Nanobody design against acetolactate synthase

Target, acetolactate synthase from Gammaproteobacteria (possibly one domain of it): MTQHTLTIQATSRPELLERVLRITRHRGFMVKQFSMAHSEDCQSVDIEVTVDSERPISALYHQLDKLWDVNGVTILEQQQKQQISA

Starting nanobody, numbered sequentially along the chain: EVQLVESGGGVVQPGGSLRLSCAASGFTFSYVSMSWVRQAPGKGPEWVSWINHRGDRTFYADSVKGRFTISRDNSKNTLYLQMNSLRPEDTALYYCATDAPFLRRIYSSSQGTLVTVSS

Co-folded model of the target and the binder:
């Protein structure tokens, strides 16, 4: 099992969260941690998801990148520092 | 080691233009969406612009829309910000970042380059 973190920038749609989680599970990735926040106008959303799997993270990355509502996907390199802006 | 190194800041007159660059290393640049963020003296950080990993989607803060253009060259691992029609209120430290702004998370950032817009 290898742990990976992705970020997703997307247009906010009612079914977006369900679709992201469904694809993640269907591709054999187990969600370990999940965070989501909308923009102030609620039209955009940031998602950070940490997953475990024996499969390469590129498989999940490419499937998420194909979604119409997804504007961008980022694979975070291991050991990137996390900083919280005030 | 993840590194982001920006350049291109300086002093310009109102109405002038500057082009900022951000050179990336230590990660796969084409897998990463990027932002420009600015911080004026005595104020908190302000998100300026965002570009996705492919460069085919961009977003801008209302305060800069129509004046600033974000772009990237994945073959050179470089992010750009073209700033036109600069105003005194654009004066700030500008830095590039990998972030999730709505989650208020910055995963990596450069040190920043100062842009001063004054007569």
């Amino acid at each position: 099992m290898t742990q990976h973190t992705l970020t997703i920038q997307a247009t906010s749609r009612p079914e977006l969260l369900e679709r992201v989680l469904r694809i993640t599970r269907h591709r054999g990735f187990m969600v370990k941690q999940f965070s989501m926040a909308h923009s102030e106008d609620c039209q955009s959303v940031d998602i950070e998801v940490t997953v475990d799997s024996e499969r390469p993270i590129s498989a999940l990355y490419h499937q998420l990148d194909k979604l119409w509502d997804v504007n961008g996907v980022t694979i975070l390199e291991q050991q990137q520092k996390q900083q919280i802006s005030a | 080691e993840v590194q982001l190194v920006e350049s291109g800041g300086g002093v310009v007159q109102p109405g002038g233009s500057l082009r900022l660059s951000c050179a990336a290393s230590g990660f796969t640049f084409s897998y990463v969406s990027m932002s420009w963020v600015r911080q004026a003296p005595g104020k908190g950080p302000e998100w300026v612009s965002w570009i996705n990993h492919r460069g085919d989607r961009t977003f801008y803060a209302d305060s800069v829309k129509g004046r600033f253009t974000i772009s990237r060259d994945n073959s050179k691992n470089t992010l750009y910000l073209q700033m036109n029609s600069l105003r005194p209120e654009d004066t700030a430290l500008y830095y590039c970042a990998t972030d999730a702004p709505f989650l208020r998370r910055i995963y990596s950032s450069s040190q920043g380059t100062l842009v001063t817009v004054s007569s």

All structures and effects on binding here were computed predictions, not measurements.

Candidate 1. T98S left predicted binding about unchanged, and the starting design remained the incumbent. Binder Thr98 had no consistent partner, and the smaller serine only grazed target Gln80. Elsewhere, binder Phe27 lost its packing against target Glu77, at no evident net cost.

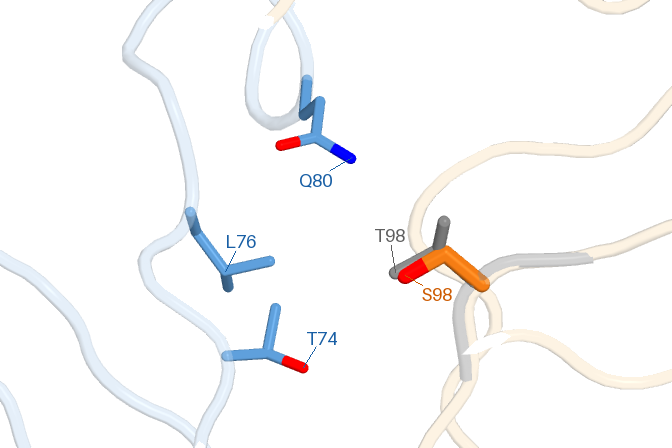
T98S near target Thr74, Leu76 and Gln80, with the old side chain in gray, the new one in orange and target residues in blue. Dashes in these pictures mark polar contacts in a single prediction; the text counts only contacts that most of the models share.

Candidate 2. With D99N+I106K+S108Y, predicted binding was much weaker. The original binder residues had only brushed target Gln9, Gln83 and Gln80, respectively, yet the variant could not be placed reliably. The replacements removed a negative charge, added a positive one and introduced a ring, but those faint contacts did not explain the loss.

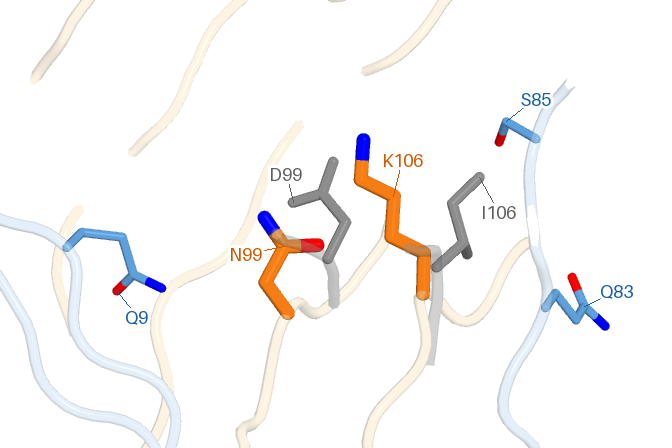
D99N and I106K overlaid on the incumbent's pose, with target Gln9, Gln83 and Ser85.

Candidate 3. S30L+A100R+F102H ranked far worse than the incumbent. Binder Ser30 had scarcely reached target Tyr61, whereas Ala100 had rested on target Asp46. Binder Phe102 had covered target Ala37 to Ser39 and Ser44 to Asp46, with a backbone hydrogen bond to Asp46. No dependable complex emerged. Crowding at position 100 or a more polar ring at 102 could have been responsible.

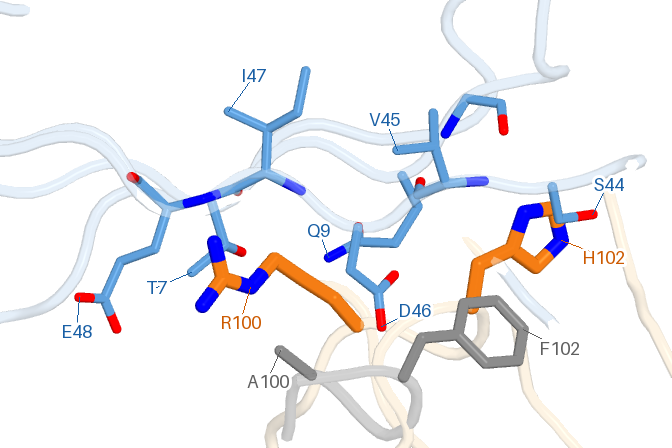
F102H and A100R overlaid on the incumbent's pose, with target Gln9 and Ser44 to Glu48.

Candidate 4. A100N alone greatly reduced predicted binding. The binder's alanine had offered just a methyl group to target Asp46, and with asparagine the nanobody's placement became uncertain. This suggested a tight space, unable to take a larger, polar amide.

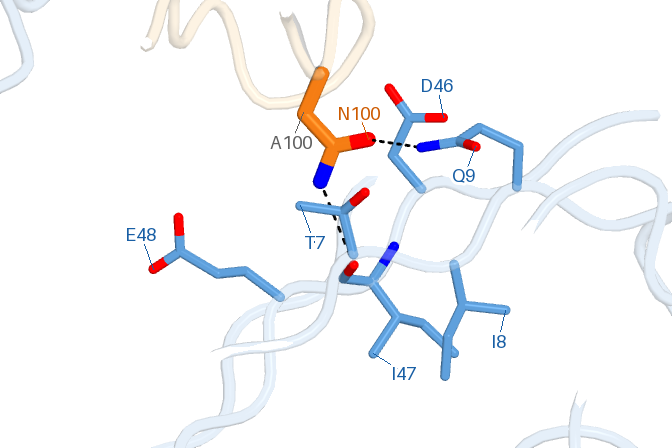
A100N with target Thr7, Gln9, Asp46 and Glu48.

Candidate 5. Predicted binding fell sharply with N52T+L103Y+R104V. Binder Asn52 had hydrogen-bonded to the backbone of target Asn71, and binder Leu103 had lain across target strand residues Ser35 to Ala37 and Asp46 to Glu48. Binder Arg104 had lacked a stable partner. The variant had no trustworthy binding mode, plausibly because the hydrogen bond or the leucine's fit was disturbed.

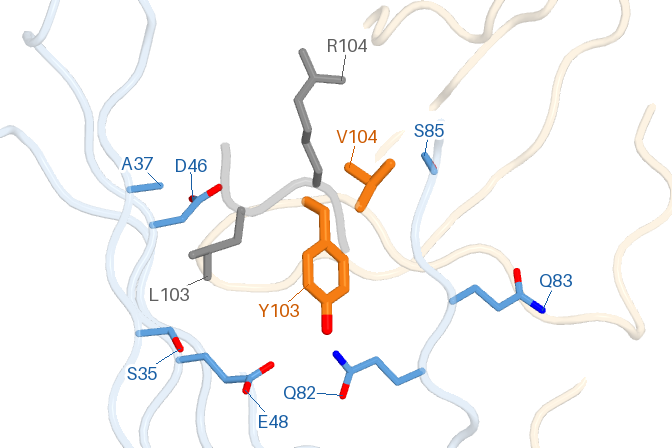
L103Y and R104V overlaid on the incumbent's pose, with target Ser35, Ala37, Asp46, Glu48 and Gln83.

Candidate 6. A100R, now on its own, ranked far worse. Arginine might have been expected to pair with target Asp46, where the alanine had packed, but no convincing complex formed. Together with the asparagine result, this implied that small size mattered more here than complementary charge. This replacement could also have sufficed to cause the loss in candidate 3.

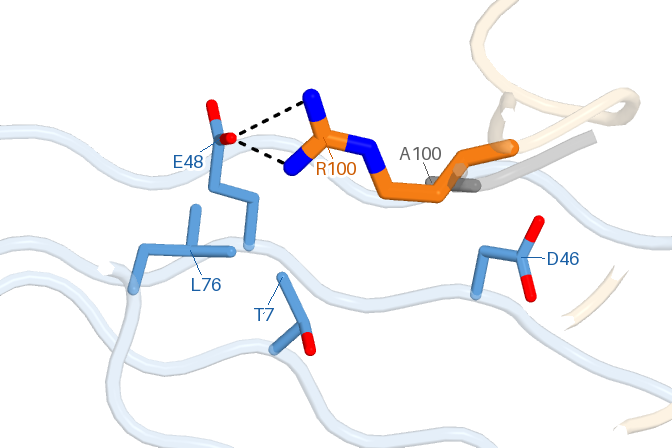
A100R with target Thr7, Asp46, Glu48 and Leu76.

Candidate 7. S33A+H53D+R104G improved predicted binding and became the incumbent. Binder Ala33 kept the backbone hydrogen bond to target Thr74, which needed no serine hydroxyl, and position 104 still had no lasting contact. Binder Asp53 retained hydrogen bonds to target Tyr61 and the Val73 backbone, and packed against Tyr61 instead of Gly72. It also traded histidine's hydrogen bond to target Asp65 for a close approach of like charges. These mixed changes did not explain the gain, and no single replacement could be credited.

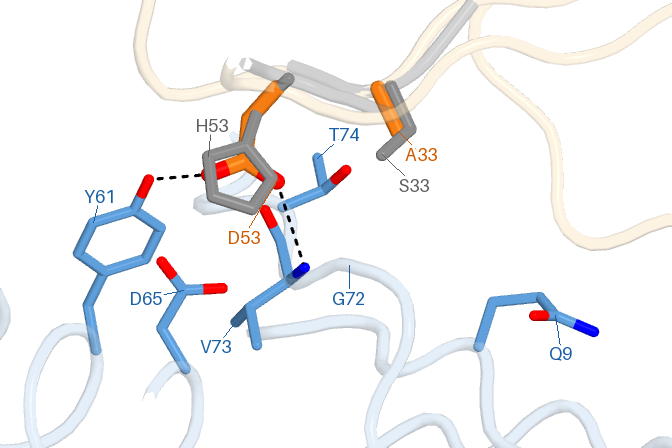
H53D and S33A with target Tyr61, Asp65, Val73 and Thr74.

Candidate 8. For D53R+A100P+Y107F, predicted binding was far weaker, and the nanobody's position was unresolved. Binder Tyr107 had packed against target Thr7, Glu48 and Leu76 and hydrogen-bonded to Glu48, and phenylalanine lacks its hydroxyl. Proline may have constrained the binder loop over target Asp46, while arginine may have been too long for the site beside target Tyr61. Their effects could not be separated.

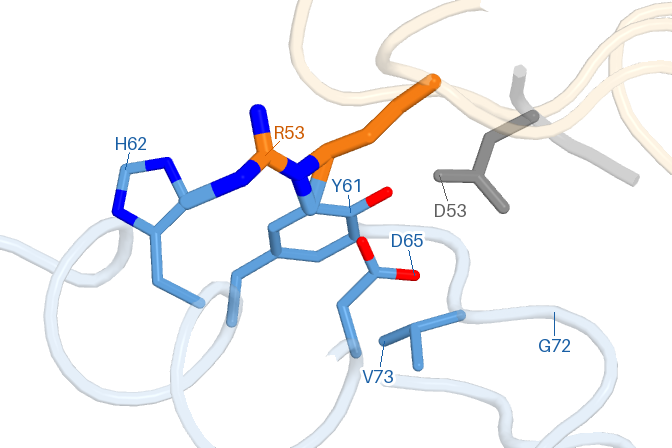
D53R with target Tyr61, His62, Asp65 and Val73.

Candidate 9. S108R ranked about level with the incumbent and was not kept. Binder Ser108 had made no persistent contact in that design, and arginine only skimmed target Glu77 and Gln80, forming no salt bridge. Binder Val2, Phe27 and Leu103 lost packing against target Gln80, Glu77 and Ile47, respectively. A positive charge at this edge seemed to offer no net benefit.

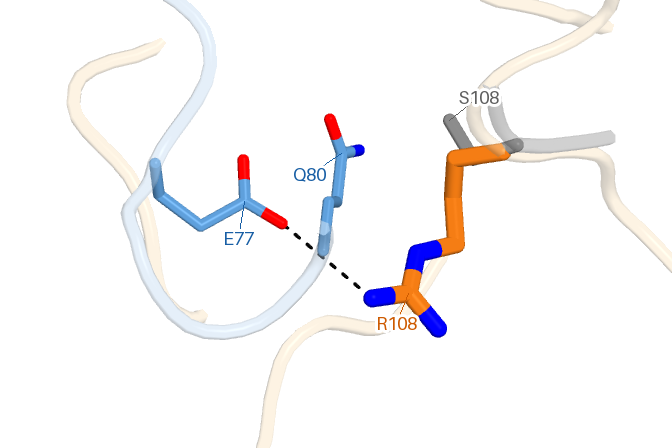
S108R with target Glu77 and Gln80.

Candidate 10. Y31S strongly reduced predicted binding. Binder Tyr31 had leaned on target Tyr61 and Ile75, with a main-chain hydrogen bond to the Ile75 backbone. Serine could in principle make that bond too, yet the variant found no reliable placement, suggesting that the ring's packing held this segment in position.

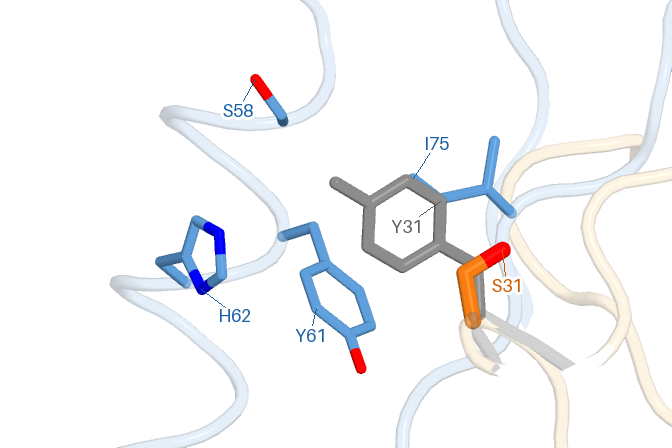
Y31S overlaid on the incumbent's pose, with target Ser58, Tyr61, His62 and Ile75.

Candidate 11. Y31L ranked far worse than the incumbent. Leucine offered hydrophobic bulk where tyrosine had met target Tyr61 and Ile75, but the complex could not be modelled with confidence. The site therefore appeared to need something more specific, perhaps tyrosine's flat aromatic face or its reach.

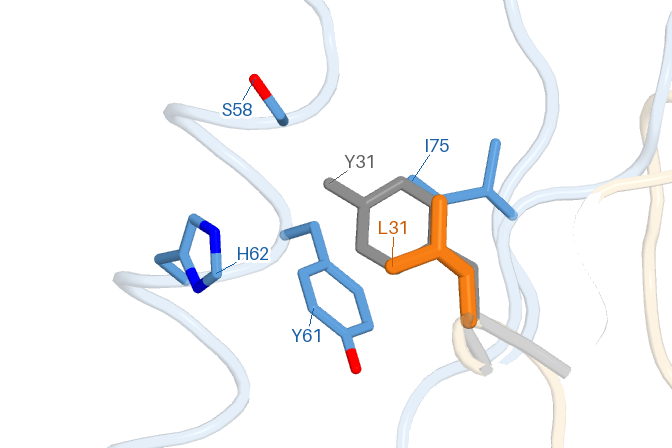
Y31L overlaid on the incumbent's pose, with target Tyr61 and Ile75.

Candidate 12. With L103Y alone, predicted binding was much reduced. Binder Leu103 had fitted across the target strands carrying Ala37 and Asp46, and tyrosine left the binding mode undetermined. A long, rigid ring with a polar tip probably suited that patch poorly, which may also have accounted for candidate 5.

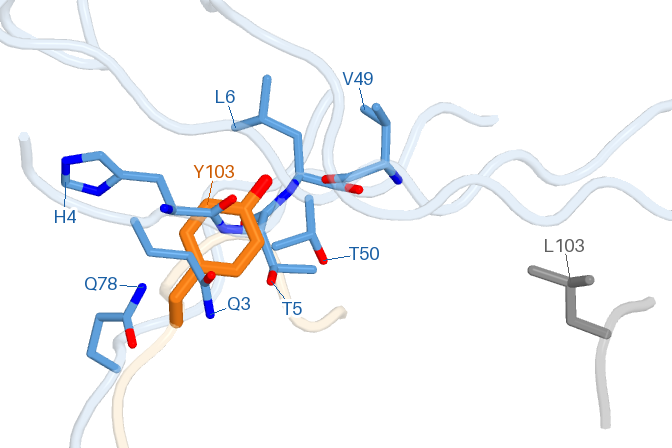
L103Y overlaid on the incumbent's pose, with target Gln3 to Leu6, Val49 and Thr50.

Candidate 13. F27L gave stronger predicted binding and was carried forward. Binder Leu27 packed against target Glu77 as phenylalanine had, while nearby binder Ser30 gained a backbone hydrogen bond to target Tyr61. The smaller side chain may have let its loop settle more favorably against the target.

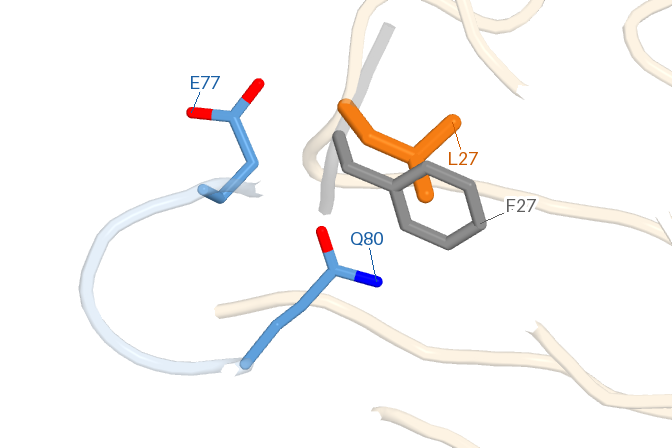
F27L with target Glu77 and Gln80.

Candidate 14. D53Q ranked better and became the new incumbent. Binder Asp53 had held a negative charge close to target Asp65, whereas neutral glutamine hydrogen-bonded to it. Glutamine also kept the bonds to target Tyr61 and the Val73 backbone, and extended the packing from Tyr61 to Gly72 and Val73. Relief of repulsion and a fuller fit probably drove the gain. Binder Ser30 lost its bond to target Tyr61, so that bond appeared dispensable.

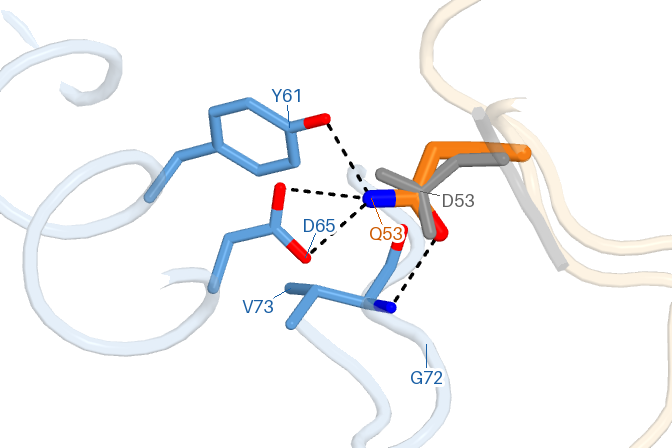
D53Q with target Tyr61, Asp65, Gly72 and Val73.

Candidate 15. After V32N, predicted binding was essentially unchanged, and the incumbent stayed. Asparagine sat against target Thr74 as valine had, and binder Thr28 gained a backbone hydrogen bond to target Glu77. Position 32 seemed to tolerate a polar side chain of similar size, and the extra bond brought no clear advantage.

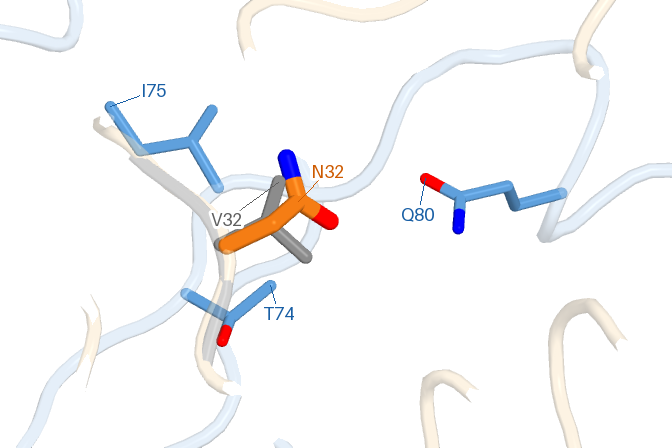
V32N with target Thr74, Ile75 and Gln80.

Candidate 16. Y107M made predicted binding much weaker. Methionine held no consistent contact, forfeiting tyrosine's packing against target Thr7, Glu48 and Leu76 and its hydrogen bond to Glu48. Binder Val2, Trp50 and Leu103 also lost packing against target Glu77, Gly72 and Ile47, respectively, although binder Arg57 gained packing against target Asn71. A flexible thioether apparently could not stand in for a ring bearing a hydrogen-bond donor.

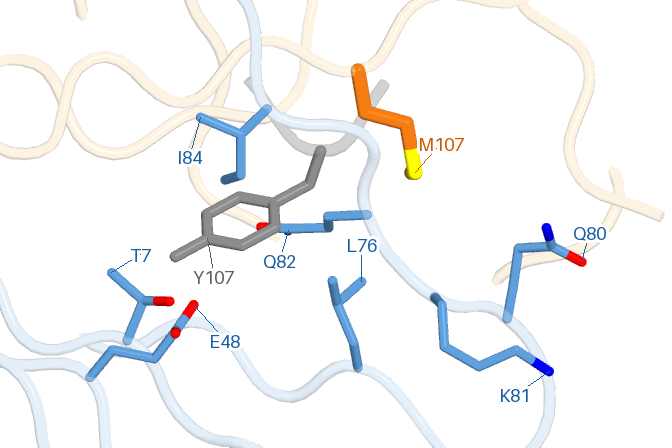
Y107M with target Thr7, Glu48, Leu76 and Gln80.

Candidate 17. N52Y+T98D+R105P ranked far worse, and no credible arrangement of the complex was found. In the incumbent, binder Asn52 had hydrogen-bonded to the target Asn71 backbone, and binder Thr98 to target Gln80. Binder Arg105 had formed a hydrogen bond to target Ser35 and a salt bridge with Glu48. Proline's side chain can supply neither, but any of the replacements could have contributed.

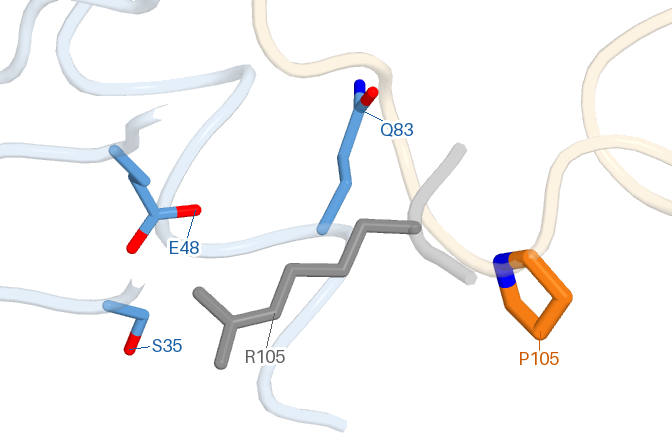
R105P overlaid on the incumbent's pose, with target Ser35, Glu48 and Gln83.

Candidate 18. Predicted binding dropped steeply with Q53Y. Binder Gln53 had hydrogen-bonded to target Tyr61, Asp65 and the Val73 backbone, whereas the tyrosine variant could not be positioned with any certainty. Since histidine, aspartate and glutamine had all been accommodated, the larger ring was probably too bulky for this polar site.

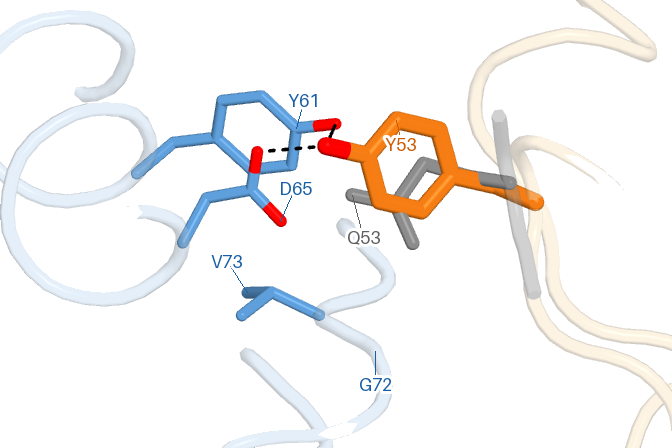
Q53Y with target Tyr61, Asp65, Gly72 and Val73.

The best design overall was candidate 14, which carried F27L+S33A+H53Q+R104G relative to the starting nanobody and had far stronger predicted binding, with a confidently modelled interface.

Final sequence: EVQLVESGGGVVQPGGSLRLSCAASGLTFSYVAMSWVRQAPGKGPEWVSWINQRGDRTFYADSVKGRFTISRDNSKNTLYLQMNSLRPEDTALYYCATDAPFLGRIYSSSQGTLVTVSS

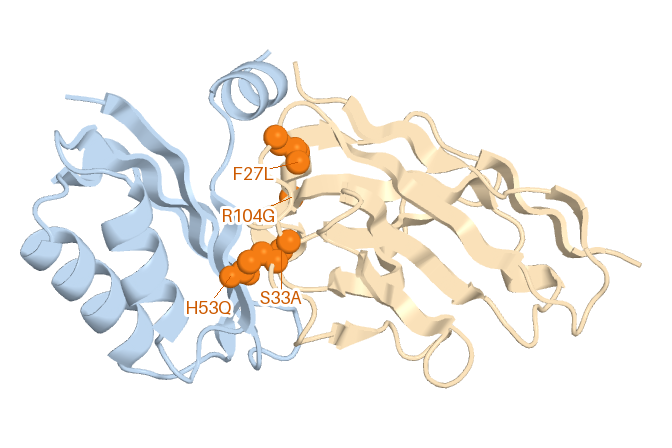
The whole final complex, with the target in pale blue, the binder in pale orange and side chains that differ from the start as orange spheres.

Along the target's strands, the predictions favored a closely fitted binder loop: small Ala100 against target Asp46, aliphatic Leu103 across the Ser35 to Ala37 and Asp46 to Glu48 segments, and Tyr107 both packing against and hydrogen-bonding to target Glu48. Binder Phe102 added broad packing and Arg105 a salt bridge to target Glu48, although neither was replaced alone. The same caveat applied to binder Asn52 and its bond to the target Asn71 backbone.

Around target Tyr61, the predictions favored tyrosine at binder position 31 and a neutral hydrogen-bonding side chain at 53, where glutamine reached target Asp65 without repelling it. Leucine was preferred to phenylalanine at binder position 27, while Ala33 and Gly104 were supported only as part of a combination. The single replacements at binder positions 32, 98 and 108 made little difference. The changes to avoid, by these predictions, were enlarging binder Ala100, even with a complementary charge, putting tyrosine at 53 or 103, and giving up the aromatic side chains at 31 and 107.